Student: A glutamate on a helix of CsgG, the curli assembly and transport component, lies against both an arginine and a phenylalanine of this antibody Fv. How do replacements around that site affect binding?

The target: MRQFIFCFLLFTQVATATAEVTPSLNSDVIRERFGSYGVEVLSQSDEIRVANLFSGEANSKVSRTLAVTVFVLPRDSRLDASDQVIRAGGSIGASLRTAGFVVDKRVLLDTEVTTGSGFVALSNHTVGTRTQLKTRVYALYAVEGDEAIPYAVIAEAYHPEHAPPPFDERTTDPMLVDSAEKALRHLKTLMQEVAVSPAA

The starting design: VH: EVQLVQSGGGLVQPGRSLRLSCTASGFTFSDYRMSWVRQAPGKGLEWVGFILSKDFGYTTEYAASVKGRFTISRDDSKSIAYLQMNSLKTEDTAVYYCTRNEGPFDYWGQGTLVTVSS VL: DVVMTQSPLSLPVTPGEPASISCRSSQSLLYNKGINGLDWYLQKPGQSPQLLIYLASTLFSGVPDRFSGSGSGTDFTLKISRVEAEDVGVYYCMQRLYGFKYTFGPGTKVDIK

Here is the predicted structure of the unmutated complex.
Amino acid sequence: MRQFIFCFLLFTQVATATAEVTPSLNSDVIRERFGSYGVEVLSQSDEIRVANLFSGEANSKVSRTLAVTVFVLPRDSRLDASDQVIRAGGSIGASLRTAGFVVDKRVLLDTEVTTGSGFVALSNHTVGTRTQLKTRVYALYAVEGDEAIPYAVIAEAYHPEHAPPPFDERTTDPMLVDSAEKALRHLKTLMQEVAVSPAA
Amino acid sequence: EVQLVQSGGGLVQPGRSLRLSCTASGFTFSDYRMSWVRQAPGKGLEWVGFILSKDFGYTTEYAASVKGRFTISRDDSKSIAYLQMNSLKTEDTAVYYCTRNEGPFDYWGQGTLVTVSS
Amino acid sequence: DVVMTQSPLSLPVTPGEPASISCRSSQSLLYNKGINGLDWYLQKPGQSPQLLIYLASTLFSGVPDRFSGSGSGTDFTLKISRVEAEDVGVYYCMQRLYGFKYTFGPGTKVDIK
């Protein structure tokens, strides 16, 4: 019986902690490493978006991150404009930054998910079945001044050749753990079968 | 259709043990959190505890009134949640419900009566 | 320790009338602007409880729209716009904001007068 509770604040900072390195977005890392980046929304409801973050052209797309987003509802109205862009197929982080928010991410769970035929197809057969993919479930906040506004909980599975930008801050917020379980369940189902054909 | 079918229960003397079972169908049990809630005769609802899904390490939490005496477990291969009740007291007399925990308790079993009496 | 209270504890109704039930928490249940960690349940006579409303105001799937929830912080209300005979039973609020601990209110018994 194990609990992983980090009730302690993780840190003291080093005195010269600098902002000289702005954390890259996942999209920037994909674009830099694989030469291109796109977002494909595979399905969307009021509560959940499934998106394929890919590299390559339309006939040779390779999924680099498969993302299931569980939106925090009801939404804080300050996020309405960004949400419209996101639900129209926009990148979540980029859309929030364009609206003037700082994006903050806090880990709820690090795990692995096993591939089935769904991810094999999305990765253009660069990954086989029964492959363990590193998977991170995190809460995403839009920060305005001193206030961190929760927007979504996101479960992301990563192609074995992809390493997303790191982030260390963690949370055990019970309201967000509910959404984390939901996001991960959808991700597991998606791994075994593609629920929606890729759009042309 | 989501169903939670409970079994176990009955009359026992103080200090003895019982195990309640809750069999789930209509959903992928291993992906869901489960709670137990009890209701003493003529009284309101009291949360007993929960067990998280496998991916969250099967972590459990308990109400103070039962902590150290009750143990929640699950067998995902059989889709069964268990409530092991040890060192039973007369105050534990209640109908015990299993419920699927999505944050709110969205689906409930039919309830199982446990009577603790000399 | 969060203490939940409800009023009234007993509410006689006539079918067709509106009904209103209050729930109060000793501590704020406001998680975020617009989000409160409060749910509502109905236990009909001889039945298991059933979820009606979660996060103060969101109706659970299949629940009739004559039910609504409102409130924020420490004060919450469940309303039935037009009571039907099948709505009799005990209504419970429950908080789920503080530390994976769940606290039910004492219940409000709705009966036909």

Tutor: Every structure and binding outcome here is computed, not measured. That glutamate is E181. Binder residues carry HC or LC for heavy or light chain, the rest are the target's, and numbering is sequential along each chain.

Student: True or false: LC I35L + LC L97R strengthens binding.

Tutor: False; predicted binding gets weaker. LC I35 only grazes the target, while its replacement rests on V72, and LC F100 gains contact with T172. However, LC L97 lies against M175, which arginine hardly reaches. Losing that hydrophobic contact may be the cost, but the replacements aren't separated.

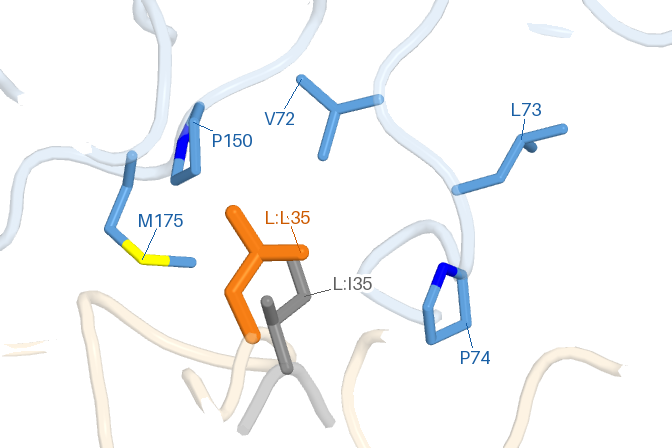
LC I35L near V72, L73, P74 and M175, with the old side chain gray, the new one orange and target residues blue. These views use one predicted model apiece and draw its polar contacts as dashes; only those that persist from model to model count as bonds in the text.

Student: My colleague thinks HC E102G binds more poorly than the starting design. Is that true?

Tutor: Yes, the prediction agrees. HC E102, in CDR-H3, forms a salt bridge with helical R185, and the variant has no reliable pose. Glycine removes the charge and may also loosen the loop.

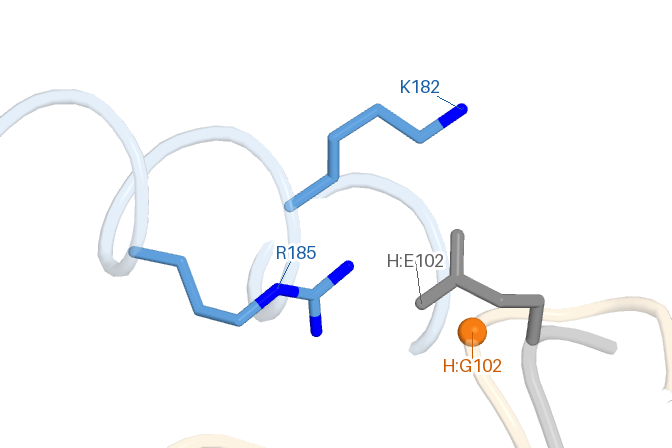
HC E102G beside target K182 and R185.

Student: Tell me whether HC F56L gains or loses affinity.

Tutor: It loses a great deal of predicted affinity. The CDR-H2 ring lies across L109, V177, A180 and E181, a largely hydrophobic patch spanning strand and helix. With leucine the placement is uncertain, perhaps because it covers less surface.

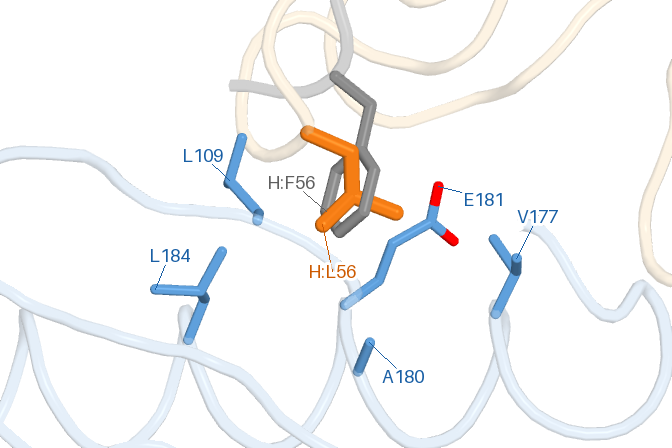
HC F56L among target L109, V177, A180 and E181.

Student: True or false: HC F56A improves binding.

Tutor: False; modelled binding is far weaker, with no dependable pose. A methyl group presumably leaves most of that same patch uncovered.

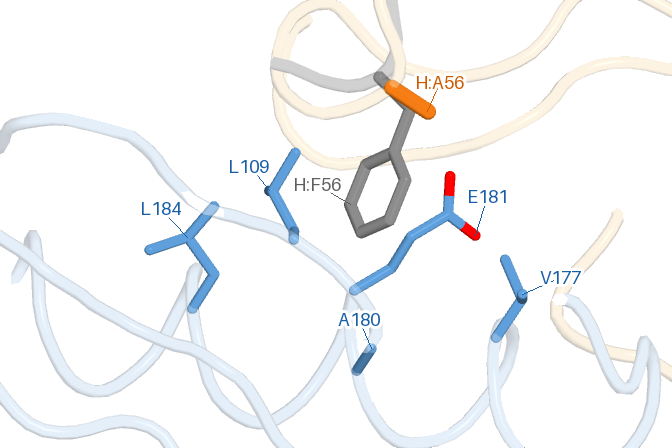
HC F56A, overlaid on the earlier pose, near target L109, V177 and E181.

Student: Does LC R96W bind more poorly, as my colleague suspects?

Tutor: Yes, far more poorly in the prediction. LC R96, in CDR-L3, pairs with D178 on the helix. Tryptophan is bulky and neutral, so it cannot keep that salt bridge, and no clear binding arrangement emerges.

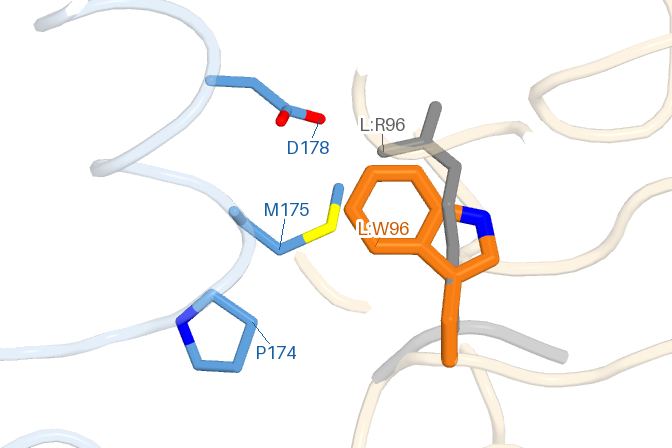
LC R96W near target P174, M175 and D178.

Student: Does HC Y32W + LC K33R gain or lose affinity?

Tutor: It gains predicted affinity and becomes the current lead. In CDR-H1, tryptophan still lies against R185, although the hydrogen bonds to R185 from the tyrosine and the HC D31 backbone disappear. In CDR-L1, arginine remains near the like-charged R78, but now presses against it and forms a salt bridge with E147. HC E102 also gains a bridge to K182. A broader ring and a longer charged side chain could both help, so neither gets sole credit.

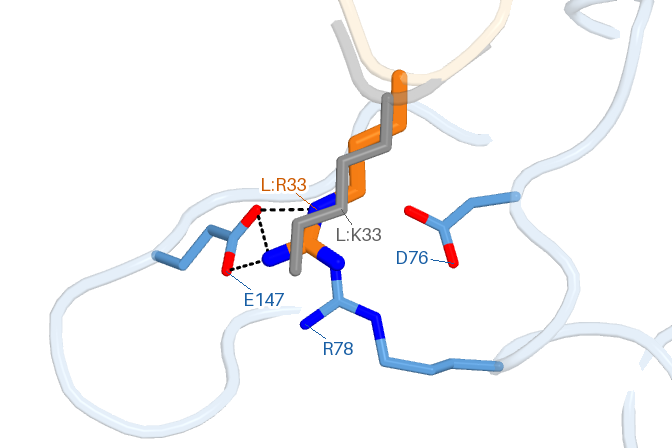
LC K33R beside target D76, R78 and E147.

Student: True or false: adding HC D55V + LC F100L strengthens binding.

Tutor: False; computed binding falls sharply and the pose is unresolved. In the current lead, HC D55 of CDR-H2 hydrogen-bonds to T111, touches L184 and pairs with K188, while LC F100 of CDR-L3 rests on P174. Valine cannot make those polar bonds and leucine lacks the ring; either could matter.

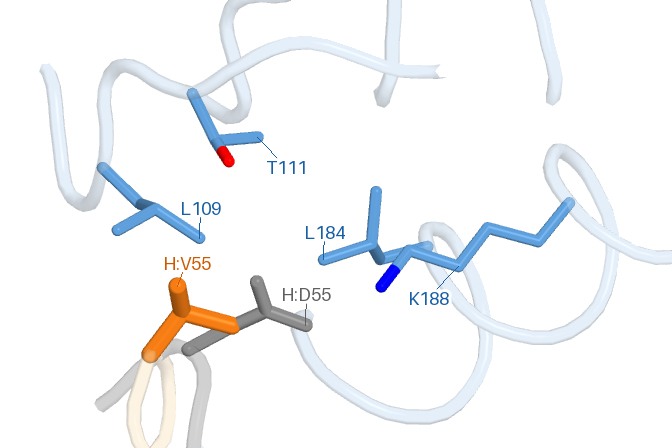
HC D55V near target T111, L184 and K188.

Student: My colleague expects HC F56L to weaken the current lead. What is your opinion?

Tutor: It is predicted to weaken it greatly. The ring still covers L109, V177, A180 and E181, and leucine again gives no trustworthy pose. The gains elsewhere apparently cannot compensate.

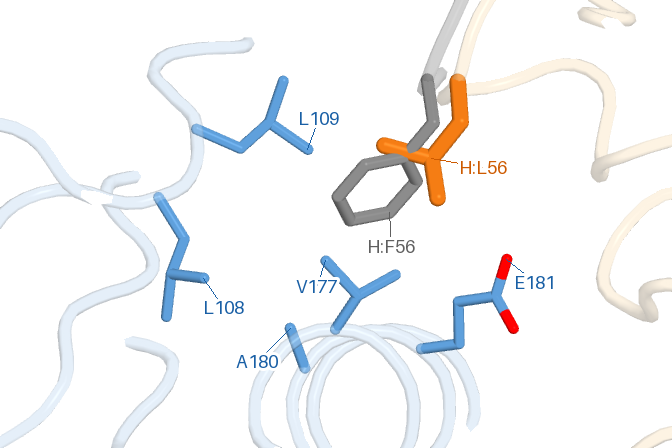
HC F56L beside target L108, L109, V177 and E181.

Student: Tell me whether LC Y31H gains or loses affinity.

Tutor: It loses predicted affinity. At this CDR-L1 position, both rings hydrogen-bond to D173 and lie against D173 and M175 in a target loop. The contacts don't explain the difference.

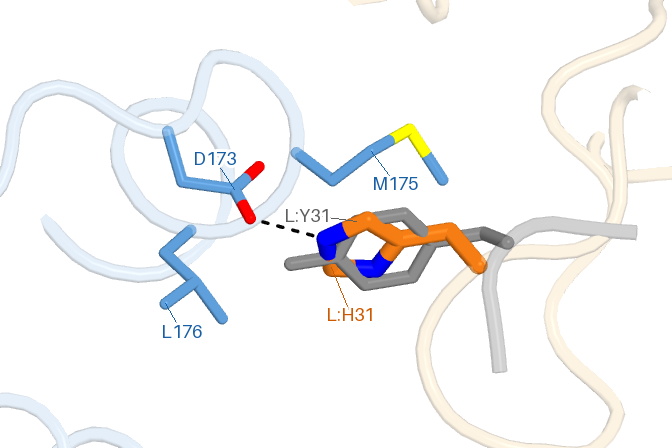
LC Y31H near target D173, M175 and L176.

Student: True or false: HC D55L + LC L55W strengthens binding.

Tutor: False; expected binding is much weaker, with no settled pose. Leucine cannot keep the aspartate's bonds to T111 and K188. LC L55, in CDR-L2, only brushes L73 and M175, and tryptophan might crowd them. Both rounds removing HC D55 fare badly, though neither isolates it.

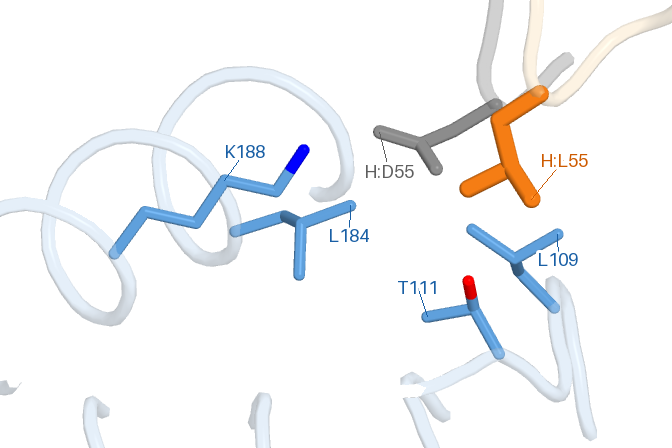
HC D55L, overlaid on the earlier pose, near target T111, L184 and K188.

Student: Is my colleague correct that HC F56L + LC Y31A binds more poorly?

Tutor: Yes, predicted binding drops steeply, and the placement is unclear. This removes one ring from the patch around V177 and another from D173 and M175. HC F56L is already very damaging alone, so the alanine's share is unknown.

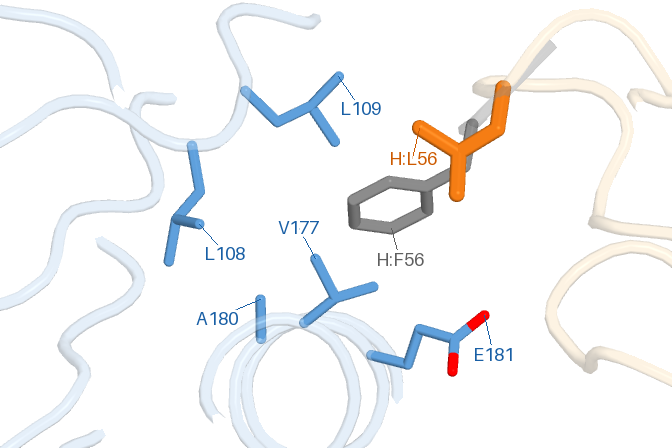
HC F56L, overlaid on the earlier pose, among target L109, V177 and A180.

Student: Does LC R96S gain or lose affinity?

Tutor: It loses heavily in the prediction. The salt bridge to D178 disappears, and serine merely skims M175. Since both a small and a large neutral residue do badly here, the positive charge probably matters.

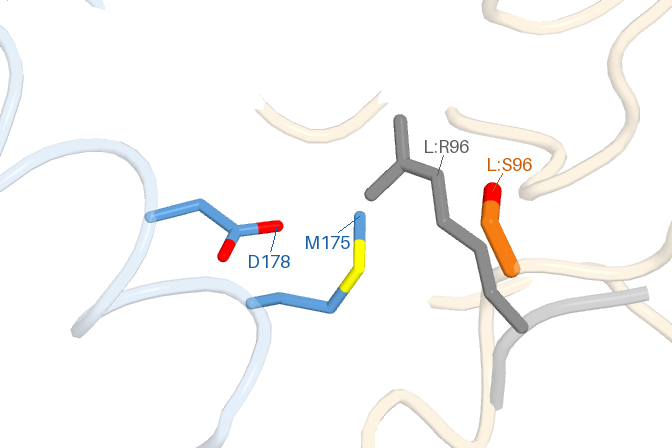
LC R96S beside target M175 and D178.

Student: True or false: HC F56P improves binding.

Tutor: False; modelled binding is far weaker, without a convincing pose. Proline restricts the backbone, but the simplest inference is that, like leucine and alanine, it cannot replace the aromatic face over L109 and the helix.

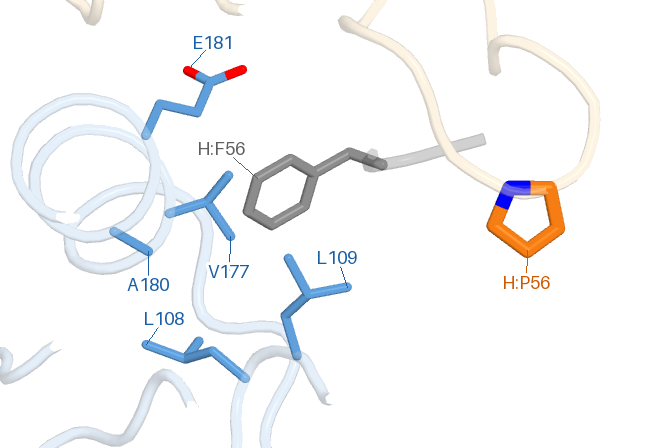
HC F56P, overlaid on the earlier pose, near target L109, V177 and E181.

Student: My colleague thinks HC L52F binds more poorly than the current lead. Do you agree?

Tutor: No, it is predicted to bind much more strongly, and it is carried forward. Leucine at this CDR-H2 position scarcely reaches E181, whereas phenylalanine settles against both V177 and E181. The larger ring plausibly fills spare room, extending the helix surface that HC F56 covers.

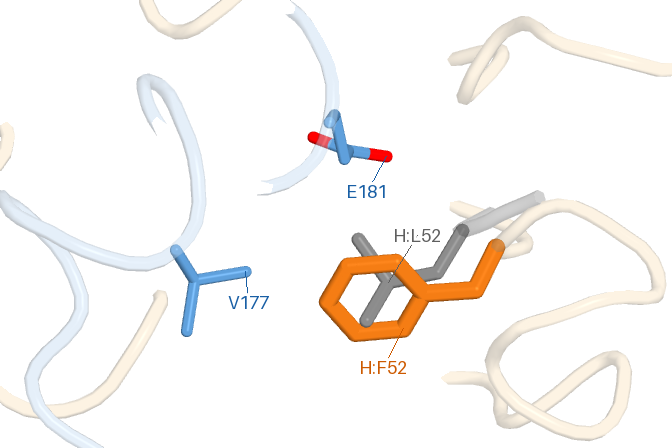
HC L52F beside target V177 and E181.

Student: Tell me whether HC R33L gains or loses affinity.

Tutor: It suffers a large predicted loss. HC R33, in CDR-H1, forms salt bridges with D178 and E181 and lies along the latter. Leucine yields no reliable pose, probably because it offers these acids no countercharge.

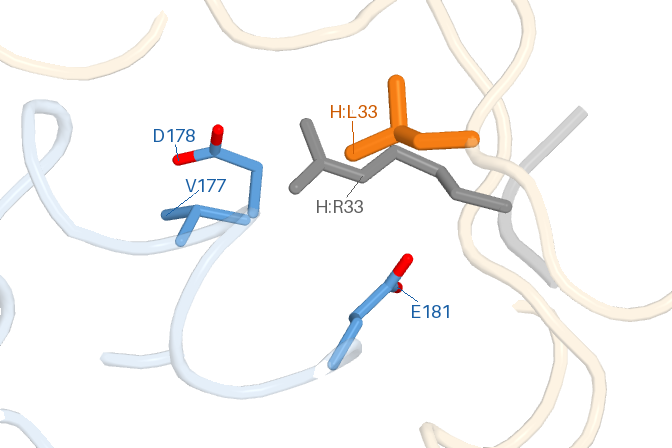
HC R33L near target V177, D178 and E181.

Student: True or false: LC N32T strengthens binding.

Tutor: True, predicted binding improves, and the replacement stays. Both side chains touch P150 from CDR-L1, and HC F56 loses its contact with A180, so the contacts leave this gain unexplained.

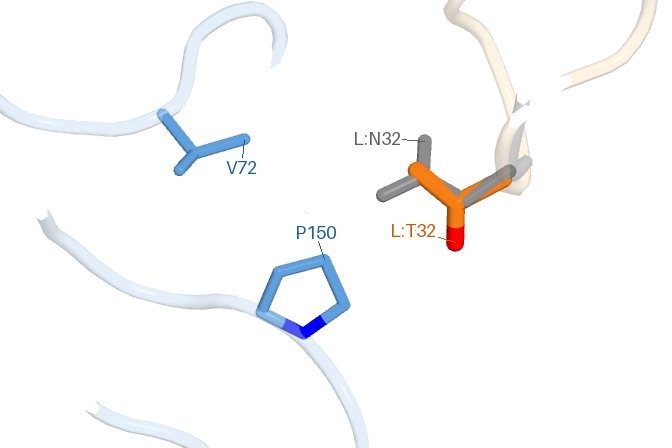
LC N32T beside target V72 and P150.

Student: Which design comes out best overall?

Tutor: The one carrying HC Y32W + HC L52F + LC N32T + LC K33R, which is predicted to bind far better than the start.

Its sequence: VH: EVQLVQSGGGLVQPGRSLRLSCTASGFTFSDWRMSWVRQAPGKGLEWVGFIFSKDFGYTTEYAASVKGRFTISRDDSKSIAYLQMNSLKTEDTAVYYCTRNEGPFDYWGQGTLVTVSS VL: DVVMTQSPLSLPVTPGEPASISCRSSQSLLYTRGINGLDWYLQKPGQSPQLLIYLASTLFSGVPDRFSGSGSGTDFTLKISRVEAEDVGVYYCMQRLYGFKYTFGPGTKVDIK

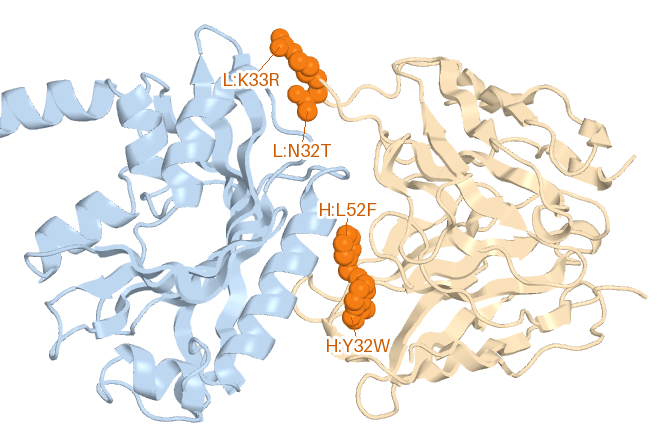
The final complex, with the target pale blue, the binder pale orange and side chains that differ from the start as orange spheres.

Student: So what does this target want from a binder?

Tutor: The predictions favor aromatic cover and complementary charges along the helix. That means phenylalanine at HC 52 and HC 56 over V177 and E181, arginine at HC 33 and LC 96 for the helix's acids, and glutamate at HC 102 facing K182 and R185. In CDR-L1, they prefer tyrosine at LC 31 against D173 and M175, and threonine at LC 32 beside P150.

Other preferences rest on paired replacements: HC D55 at T111 and K188, HC W32 on R185, LC L97 on M175, LC F100 on P174, and LC R33, which pairs with D76 in the final model.

The predictions argue against shrinking HC F56 or exchanging those salt-bridging residues for neutral ones. Added bulk is favored at HC 52, where it turns a glancing touch into close packing without sacrificing a charge.